# Side-chain replacements in a minibinder against a Pseudomonas hydroxylase-domain protein

Target, a Pseudomonas aspartyl/asparaginyl beta-hydroxylase domain-containing protein: MTEHVNNGGEYGWLWGWGDNDQLMTNWTQYALMVYDQPVPYAQEKMPRTLELLSNTPGIKLCALLRLEPNAFLGTHSHGGTWEEGLLHMQLTIDAPTEQNYNYLNVNGQFSQSVNGNLVVFDGSLDHFAVNASNGVRTVMYVEFYREQHMVDQA

Starting minibinder, 92 residues: QKKKSKKATAEVEGEDGKKMKITVFLDEDDDDDDDEVILKILAKFLYGLFDSFDYDAFREMFGDNFDDFFDLFGSIDDLLDLFEDLLDDFND

A model of the two together, with the target as the first chain:
Amino acid sequence: MTEHVNNGGEYGWLWGWGDNDQLMTNWTQYALMVYDQPVPYAQEKMPRTLELLSNTPGIKLCALLRLEPNAFLGTHSHGGTWEEGLLHMQLTIDAPTEQNYNYLNVNGQFSQSVNGNLVVFDGSLDHFAVNASNGVRTVMYVEFYREQHMVDQA
Amino acid sequence: QKKKSKKATAEVEGEDGKKMKITVFLDEDDDDDDDEVILKILAKFLYGLFDSFDYDAFREMFGDNFDDFFDLFGSIDDLLDLFEDLLDDFND
């Protein structure tokens, strides 16, 4: 349920990035934690989730990412993320249960976004996402540090 | 230039036939000596998420079907076993 979408983040949902070299359409994000800092409106709405994120060392970023029907996030990669010590995770939390044509592609290989499915990947690999369904798809997206000594110091 | 990558997948099935599928995509050259740390971090995060999630807020956003997926794991040891199987696929 997306009650509001605005450019200022007042209600938590923001239209996604759409003006770089990659084609990206009709996606929104609800940020929970950015650069190890909880987002205030998320803290009020999801206090237990924010407590988990704050108490789980090594979480750099967490957001809900939503693709509207017939939307996509074009091929991209995050240079340097592996060297920084990061992995990327997507947990599908809401996708159509019938005629679900939602996919994440990592380096040419597809994984269908089905409720409860988890994908963990090296973010430096090229990846894209597509929602060719008639319903909205939402994932929880996490960037986290994979090395114990970095986690212990965070 | 297209990098080579490796993929591993594991599944857990609950009592009602629901499944959680976990897929890991790594660069073929990603350092294998980090695999144990990766396993520990993923298991710690997923167990915490399944144990302490804001089910009321997410049910309000997404409906009742969401929270059935978080009943699949009985302990962190189940998650560690699952991730060990995934890492074995990378290292065979």

In the starting complex, the binder's second strand paired with the target backbone from Leu118 to Asp122. Its first helix covered a hydrophobic surface that included target Leu53, Met89, Val142 and Phe144, while a loop and two further helices reached target Lys45 to Thr49 and Ile93. All structures and effects on binding reported here were computed, not measured. Each design carried several replacements in the binder and was compared with the current lead, initially the starting sequence.

## The first helix and the paired strand

The L26H/L49R design was expected to bind far more weakly than the starting sequence. Binder Leu26, on the second strand, had only grazed the target, while Leu49, on the first helix, had rested against target Leu52. The variant could not be placed reliably, so its contacts were unknown. A charge in that hydrophobic region was one plausible cause.

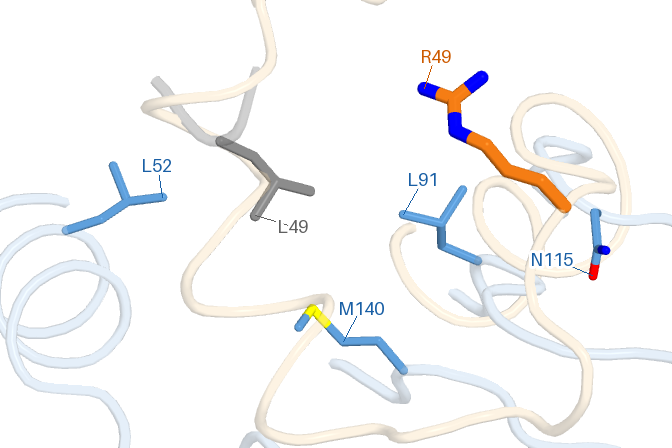
L49R, with the variant laid onto the earlier pose, near target Leu52, Leu91 and Met140 (old side chain gray, new one orange, target residues blue). These views use one predicted model apiece and draw its polar contacts as dashes; the description keeps to bonds found in a majority of the models.

The modeled complex suggested that D33E/V37A/I41F, all in the first helix, tightened binding, and this design became the current lead. Binder Phe41 kept the isoleucine's contact with target Phe144 but turned from the Arg146 region toward Thr56 and Ile59. Ala37 largely gave up the valine's contacts, and position 33 made no steady contact in either form. The aromatic ring may have filled this hydrophobic patch better, although its contribution was not isolated.

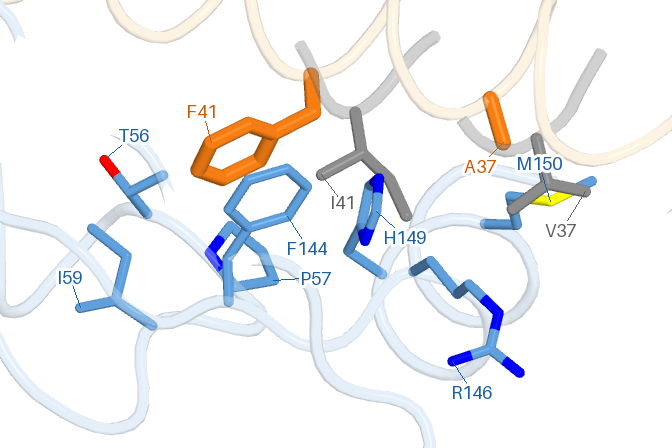
I41F and V37A with target Thr56, Ile59, Phe144 and Arg146.

With M20H/D27F/S52E, predicted binding was looser. Binder Ser52, at the end of the first helix, had hydrogen-bonded through its backbone to target Thr49, whereas Glu52 only brushed that region. Phe27 removed a like-charge pairing with target Asp122 and touched Trp82, and His20 remained marginal. Binder Lys21 also lost its backbone bonds to target Asn117 and Leu118, so the lost bonds may have outweighed any electrostatic relief.

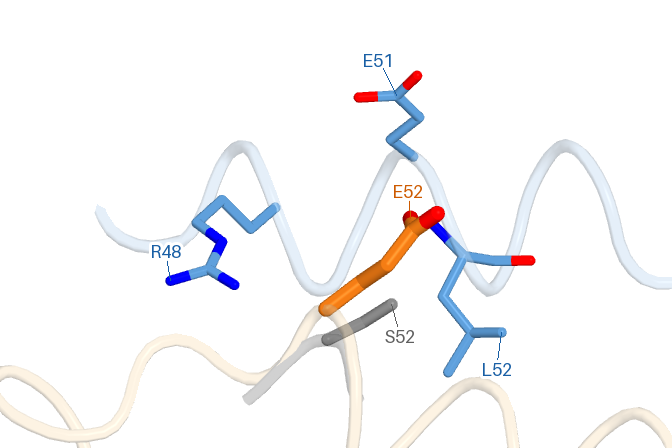
S52E beside target Arg48, Glu51 and Leu52.

L42E/N65D was expected to bind far more weakly than the current lead. Binder Leu42, in the first helix, had lain against target Met89, Leu118 and Val120, of which glutamate retained only Val120. In the third helix, Asp65 lost the asparagine's hydrogen bond to target Asp94. Both acids probably met unsuitable surroundings, one nonpolar and the other negatively charged.

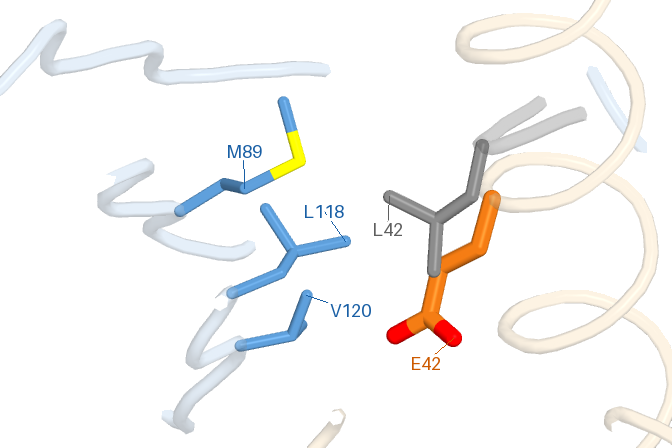
L42E among target Met89, Leu118 and Val120.

Modeling indicated that T23S/A57Q loosened binding. Binder Ser23 preserved the backbone pairing with target Leu118 and Val120, and Gln57, in the second helix, still touched target Lys45. Binder Met61 lost target Leu64, but the contacts offered little other explanation. Serine's lower preference for strands may have contributed.

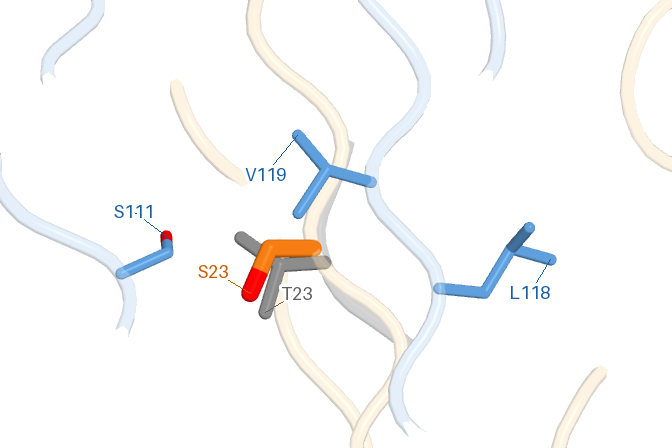
T23S near target Ser111, Leu118 and Val119.

## Along the helical face

After L49Y/F69M, the binder was predicted to hold the target more loosely. Binder Leu49 had touched target Leu52 and Met140, whereas tyrosine reached Leu91 instead. In the third helix, Met69 kept target Ile93 and Gly116 but lost the phenylalanine's contact with Leu91. The tyrosine hydroxyl may have been poorly accommodated in this nonpolar region.

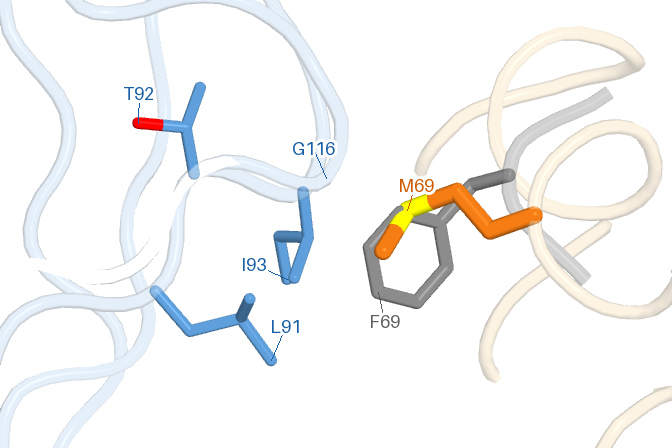
F69M near target Leu91, Ile93 and Gly116.

Weaker binding was expected for T23Y/A37F/G48I. Each larger side chain added contacts: binder Tyr23 with target Ser111 and Val119, Phe37 with Arg146, Glu147 and Met150, and Ile48 with Leu52. However, binder Val24 and Leu49 lost target Val120 and Leu52, respectively, and binder Ser52 lost a backbone bond to target Thr49. The added bulk appeared to displace existing interactions.

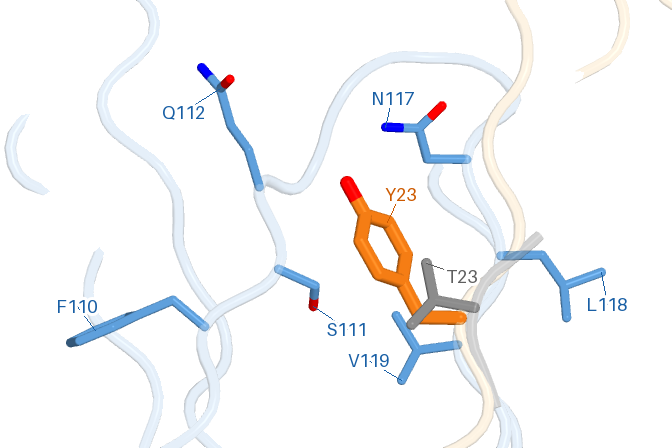
T23Y beside target Ser111, Leu118 and Val119.

The model suggested that D30S/I38T strengthened binding, and the pair was carried into the current lead. Binder Ile38, in the first helix, had touched target Leu87, whereas threonine met Arg146 and hydrogen-bonded to its backbone. Loop residue Ser30 remained against target Trp82, now joined by binder Leu26 and Asp27. Binder Asp34 lost its salt bridge to target Arg146. The new hydrogen bond and the reduced negative charge near target Asp122 may have compensated.

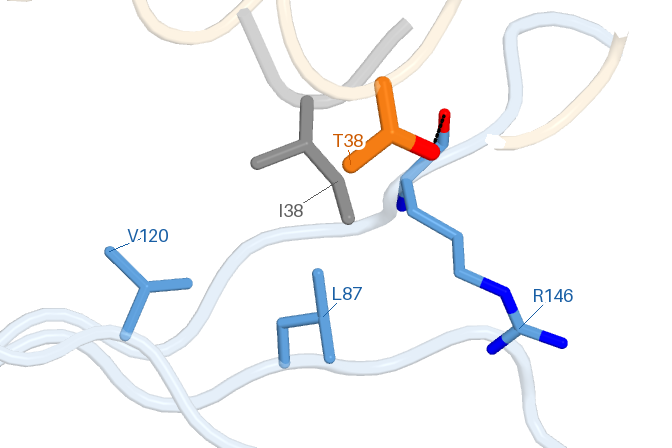
I38T with target Leu87, Val120 and Arg146.

## The aromatic contacts and the connecting loop

With F53R/F69M, computed binding weakened. Binder Phe53, in the loop after the first helix, had touched target Met140, while arginine merely approached target Arg48, a like charge. Neighboring binder Asp54 lost a backbone bond to target Thr49. Met69 kept target Gly116 but lost Asn115. F69M had now appeared in two designs predicted to be weaker, though never alone.

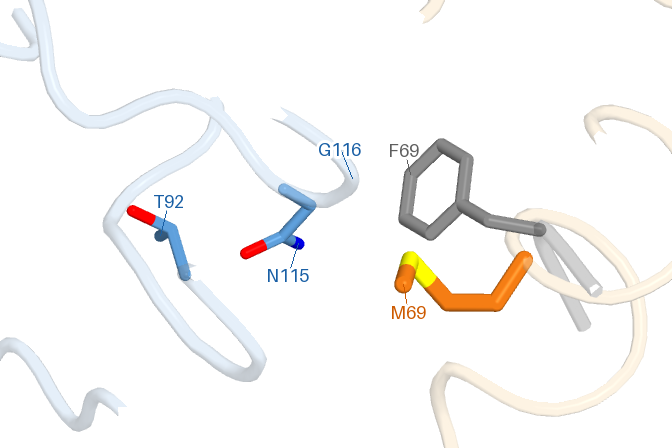
F69M near target Thr92, Asn115 and Gly116.

F25Y/L49R/N65D was expected to bind far more weakly, and it yielded no dependable arrangement on the target. Binder Phe25 had nestled among target Val106, Gln109, Val119 and Phe121, where an added hydroxyl might fit poorly. Binder Asn65 had only skimmed target Asp94, and Leu49 had touched target Leu52 and Met140. Both designs containing L49R had lost a reliable placement, which implicated the arginine without isolating it.

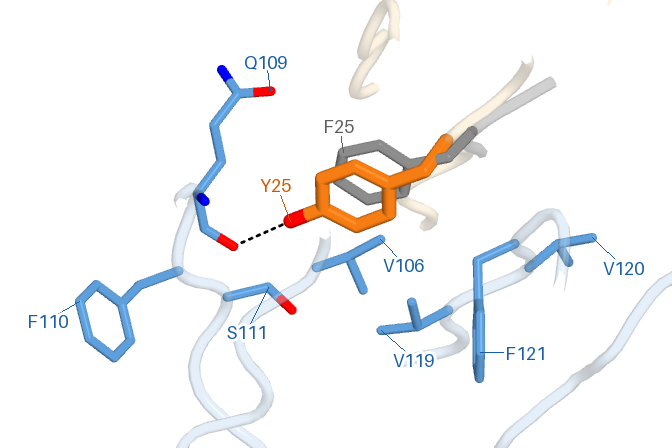
F25Y among target Val106, Gln109, Val119 and Phe121.

The modeled complex pointed to looser binding for F45I/F62W. Binder Phe45, in the first helix, had reached target Leu52, Leu53, Ile59, Met89 and Val142, whereas isoleucine touched Thr56 and Phe144, which binder Phe41 vacated. In the second helix, Trp62 kept target Leu64 and Ile93 but exchanged Asp94 and Thr138 for Trp13 and Arg66. The shorter, branched residue at position 45 probably left the hydrophobic pocket underfilled.

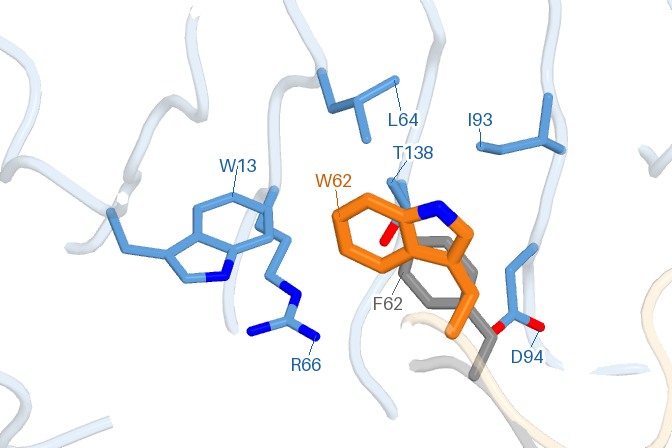
F62W with target Trp13, Leu64, Arg66 and Ile93.

Once K21T/D54I was introduced, predicted binding became weaker. Binder Thr21 retained the strand's backbone bonds to target Asn117 and Leu118. Binder Asp54 had hydrogen-bonded to the backbone of target Arg48 and Thr49 and to the Thr49 side chain, but isoleucine made no lasting contact. The salt bridge from binder Glu60 to target Lys45 also disappeared. The carboxylate had probably capped the start of a target helix, which a hydrocarbon side chain cannot do.

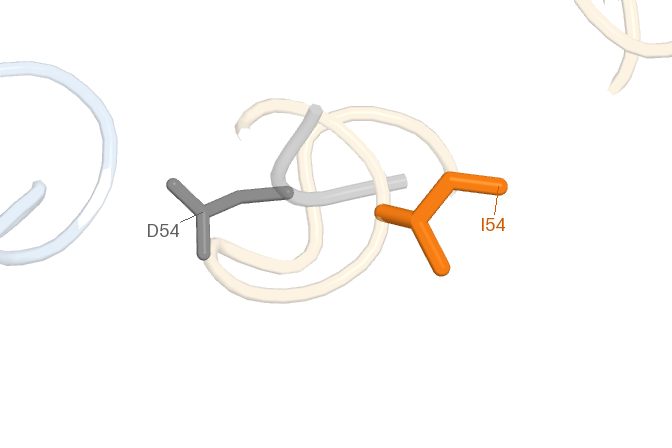
D54I, with the old binder laid onto the new pose and no target residue close enough to be drawn.

F58E/N65H was expected to bind about as tightly as the current lead, which was retained. Binder Phe58, in the second helix, had touched target Met46, Leu64, Ile93 and Met140. Glutamate kept only Met46 of these, but hydrogen-bonded to target Arg48 and Thr49 as binder Asp54 partly withdrew. His65 gained firmer contact with target Asp94 and Thr97. The new carboxylate appeared to take over the capping role, and the gains may have offset the lost aromatic contacts.

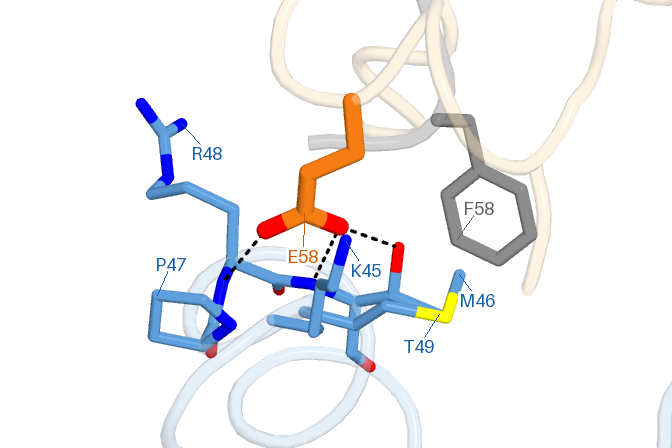
F58E, with the old binder laid onto the new pose, near target Met46, Arg48 and Thr49.

Modeling suggested that L49F/F69I left binding essentially unchanged, and the pair was not kept. Binder Phe49 preserved the leucine's contacts with target Leu52 and Met140 and added Thr49 and Leu53. Ile69 kept target Gly116 and traded Asn115 for Ile93. Set beside the arginine and tyrosine designs, this suggested that position 49 tolerated extra size more readily than polarity.

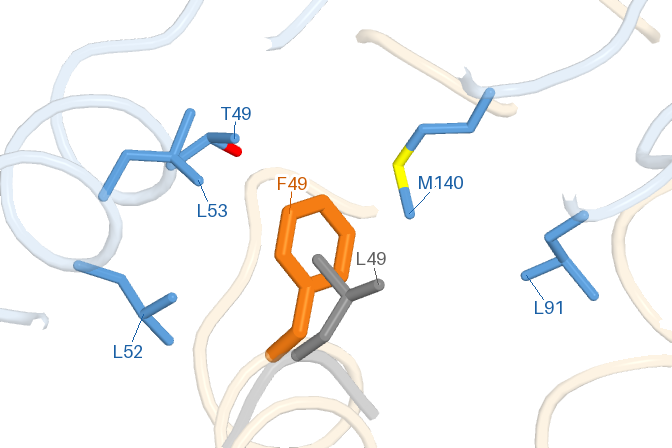
L49F among target Thr49, Leu52, Leu53 and Met140.

## The strands and their flanking residues

With K7N/I22K/E60Q, the binder was predicted to bind far more loosely. On the first strand, Asn7 lost the lysine's hydrogen bond to target Gln109, and in the second helix, Gln60 lost the salt bridge to target Lys45. Binder Lys22 still touched target Leu118 and bonded to the Gly116 backbone, but it placed a charge where isoleucine had supplied a nonpolar contact. Any of the three could have contributed.

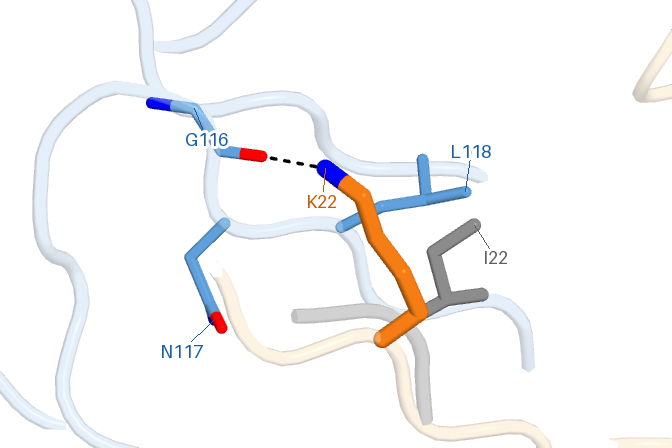
I22K beside target Gly116, Asn117 and Leu118.

Far weaker binding was expected for K19Y/K21M/F45V. On the second strand, Tyr19 lost the lysine's already marginal contacts, and Met21 kept the backbone pairing. Binder Val45 abandoned the phenylalanine's pocket and only skirted target Thr56 and Pro57. Together with the F45I design, this suggested that small branched side chains could not reach target Leu53, Met89 and Val142.

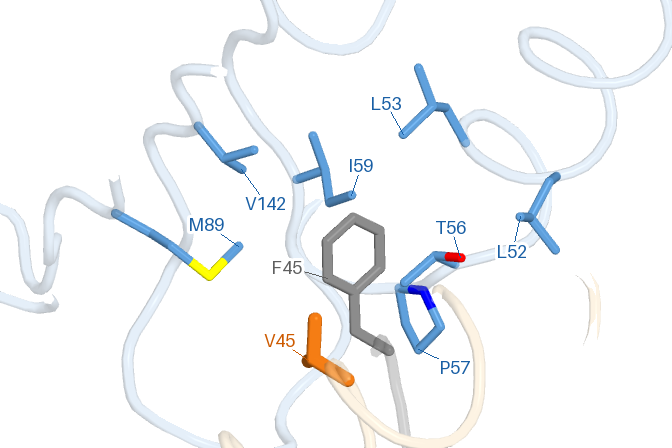
F45V near target Leu53, Thr56, Met89 and Val142.

The modeled complex indicated that K2L/D32P tightened binding, and this design became the current lead. Binder Leu2 touched target Asn107 as the lysine had, and position 32 made no steady contact before or after. Binder Asn65 regained its hydrogen bond to target Asp94, and binder Asp34 no longer lay close to the like-charged target Glu147. The replaced residues' own contacts did not explain the gain, although proline may have stabilized the start of the first helix.

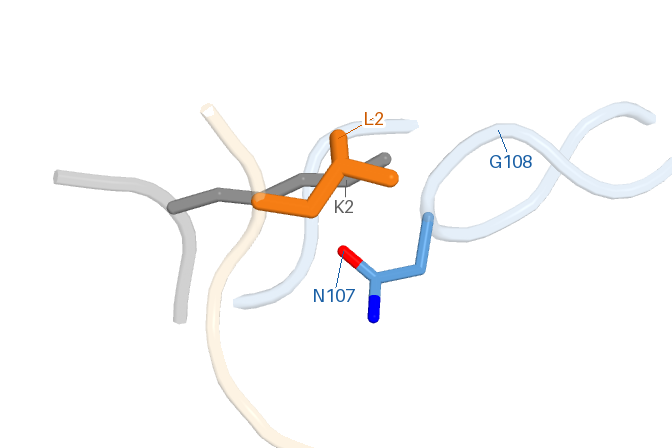
K2L near target Asn107 and Gly108.

## The complete interface

The best design overall combined K2L, D30S, D32P, D33E, V37A, I38T and I41F. Its interface was modeled with confidence, and its predicted binding was far stronger than that of the starting sequence.

Final minibinder: QLKKSKKATAEVEGEDGKKMKITVFLDEDSDPEDDEATLKFLAKFLYGLFDSFDYDAFREMFGDNFDDFFDLFGSIDDLLDLFEDLLDDFND

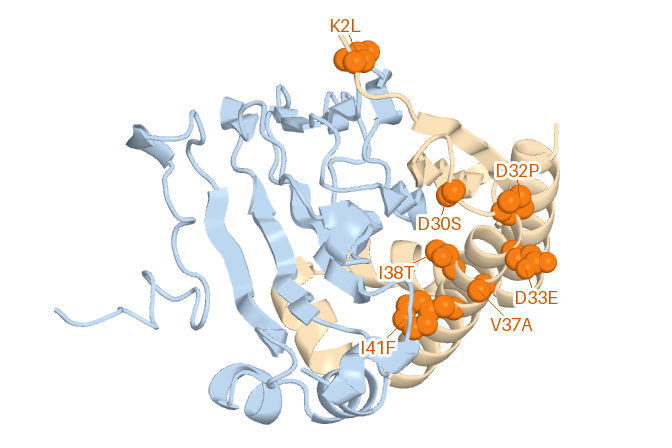
The final complex, with the target pale blue, the binder pale orange and side chains that differ from the start as orange spheres.

Because replacements came in groups, preferences at individual positions remained inferences. The predictions favored a binder strand paired with target Leu118 to Asp122, carrying Ile22, Thr23 and Phe25. Against the target's hydrophobic face, they favored phenylalanine at binder positions 41 and 45, leucine at 42, and leucine or phenylalanine at 49, with further nonpolar cover from Phe62 and Phe69.

At the margins, the predictions favored a carboxylate at the backbone of target Arg48 and Thr49, supplied by binder Asp54 or apparently by Glu58. They also favored binder Glu60 opposite target Lys45, binder Lys7 near target Gln109, and small polar residues at binder positions 30 and 38. They disfavored charges at binder positions 22, 42, 49 and 53, aspartate at 65, smaller side chains at 45, and added bulk that displaced established backbone hydrogen bonds.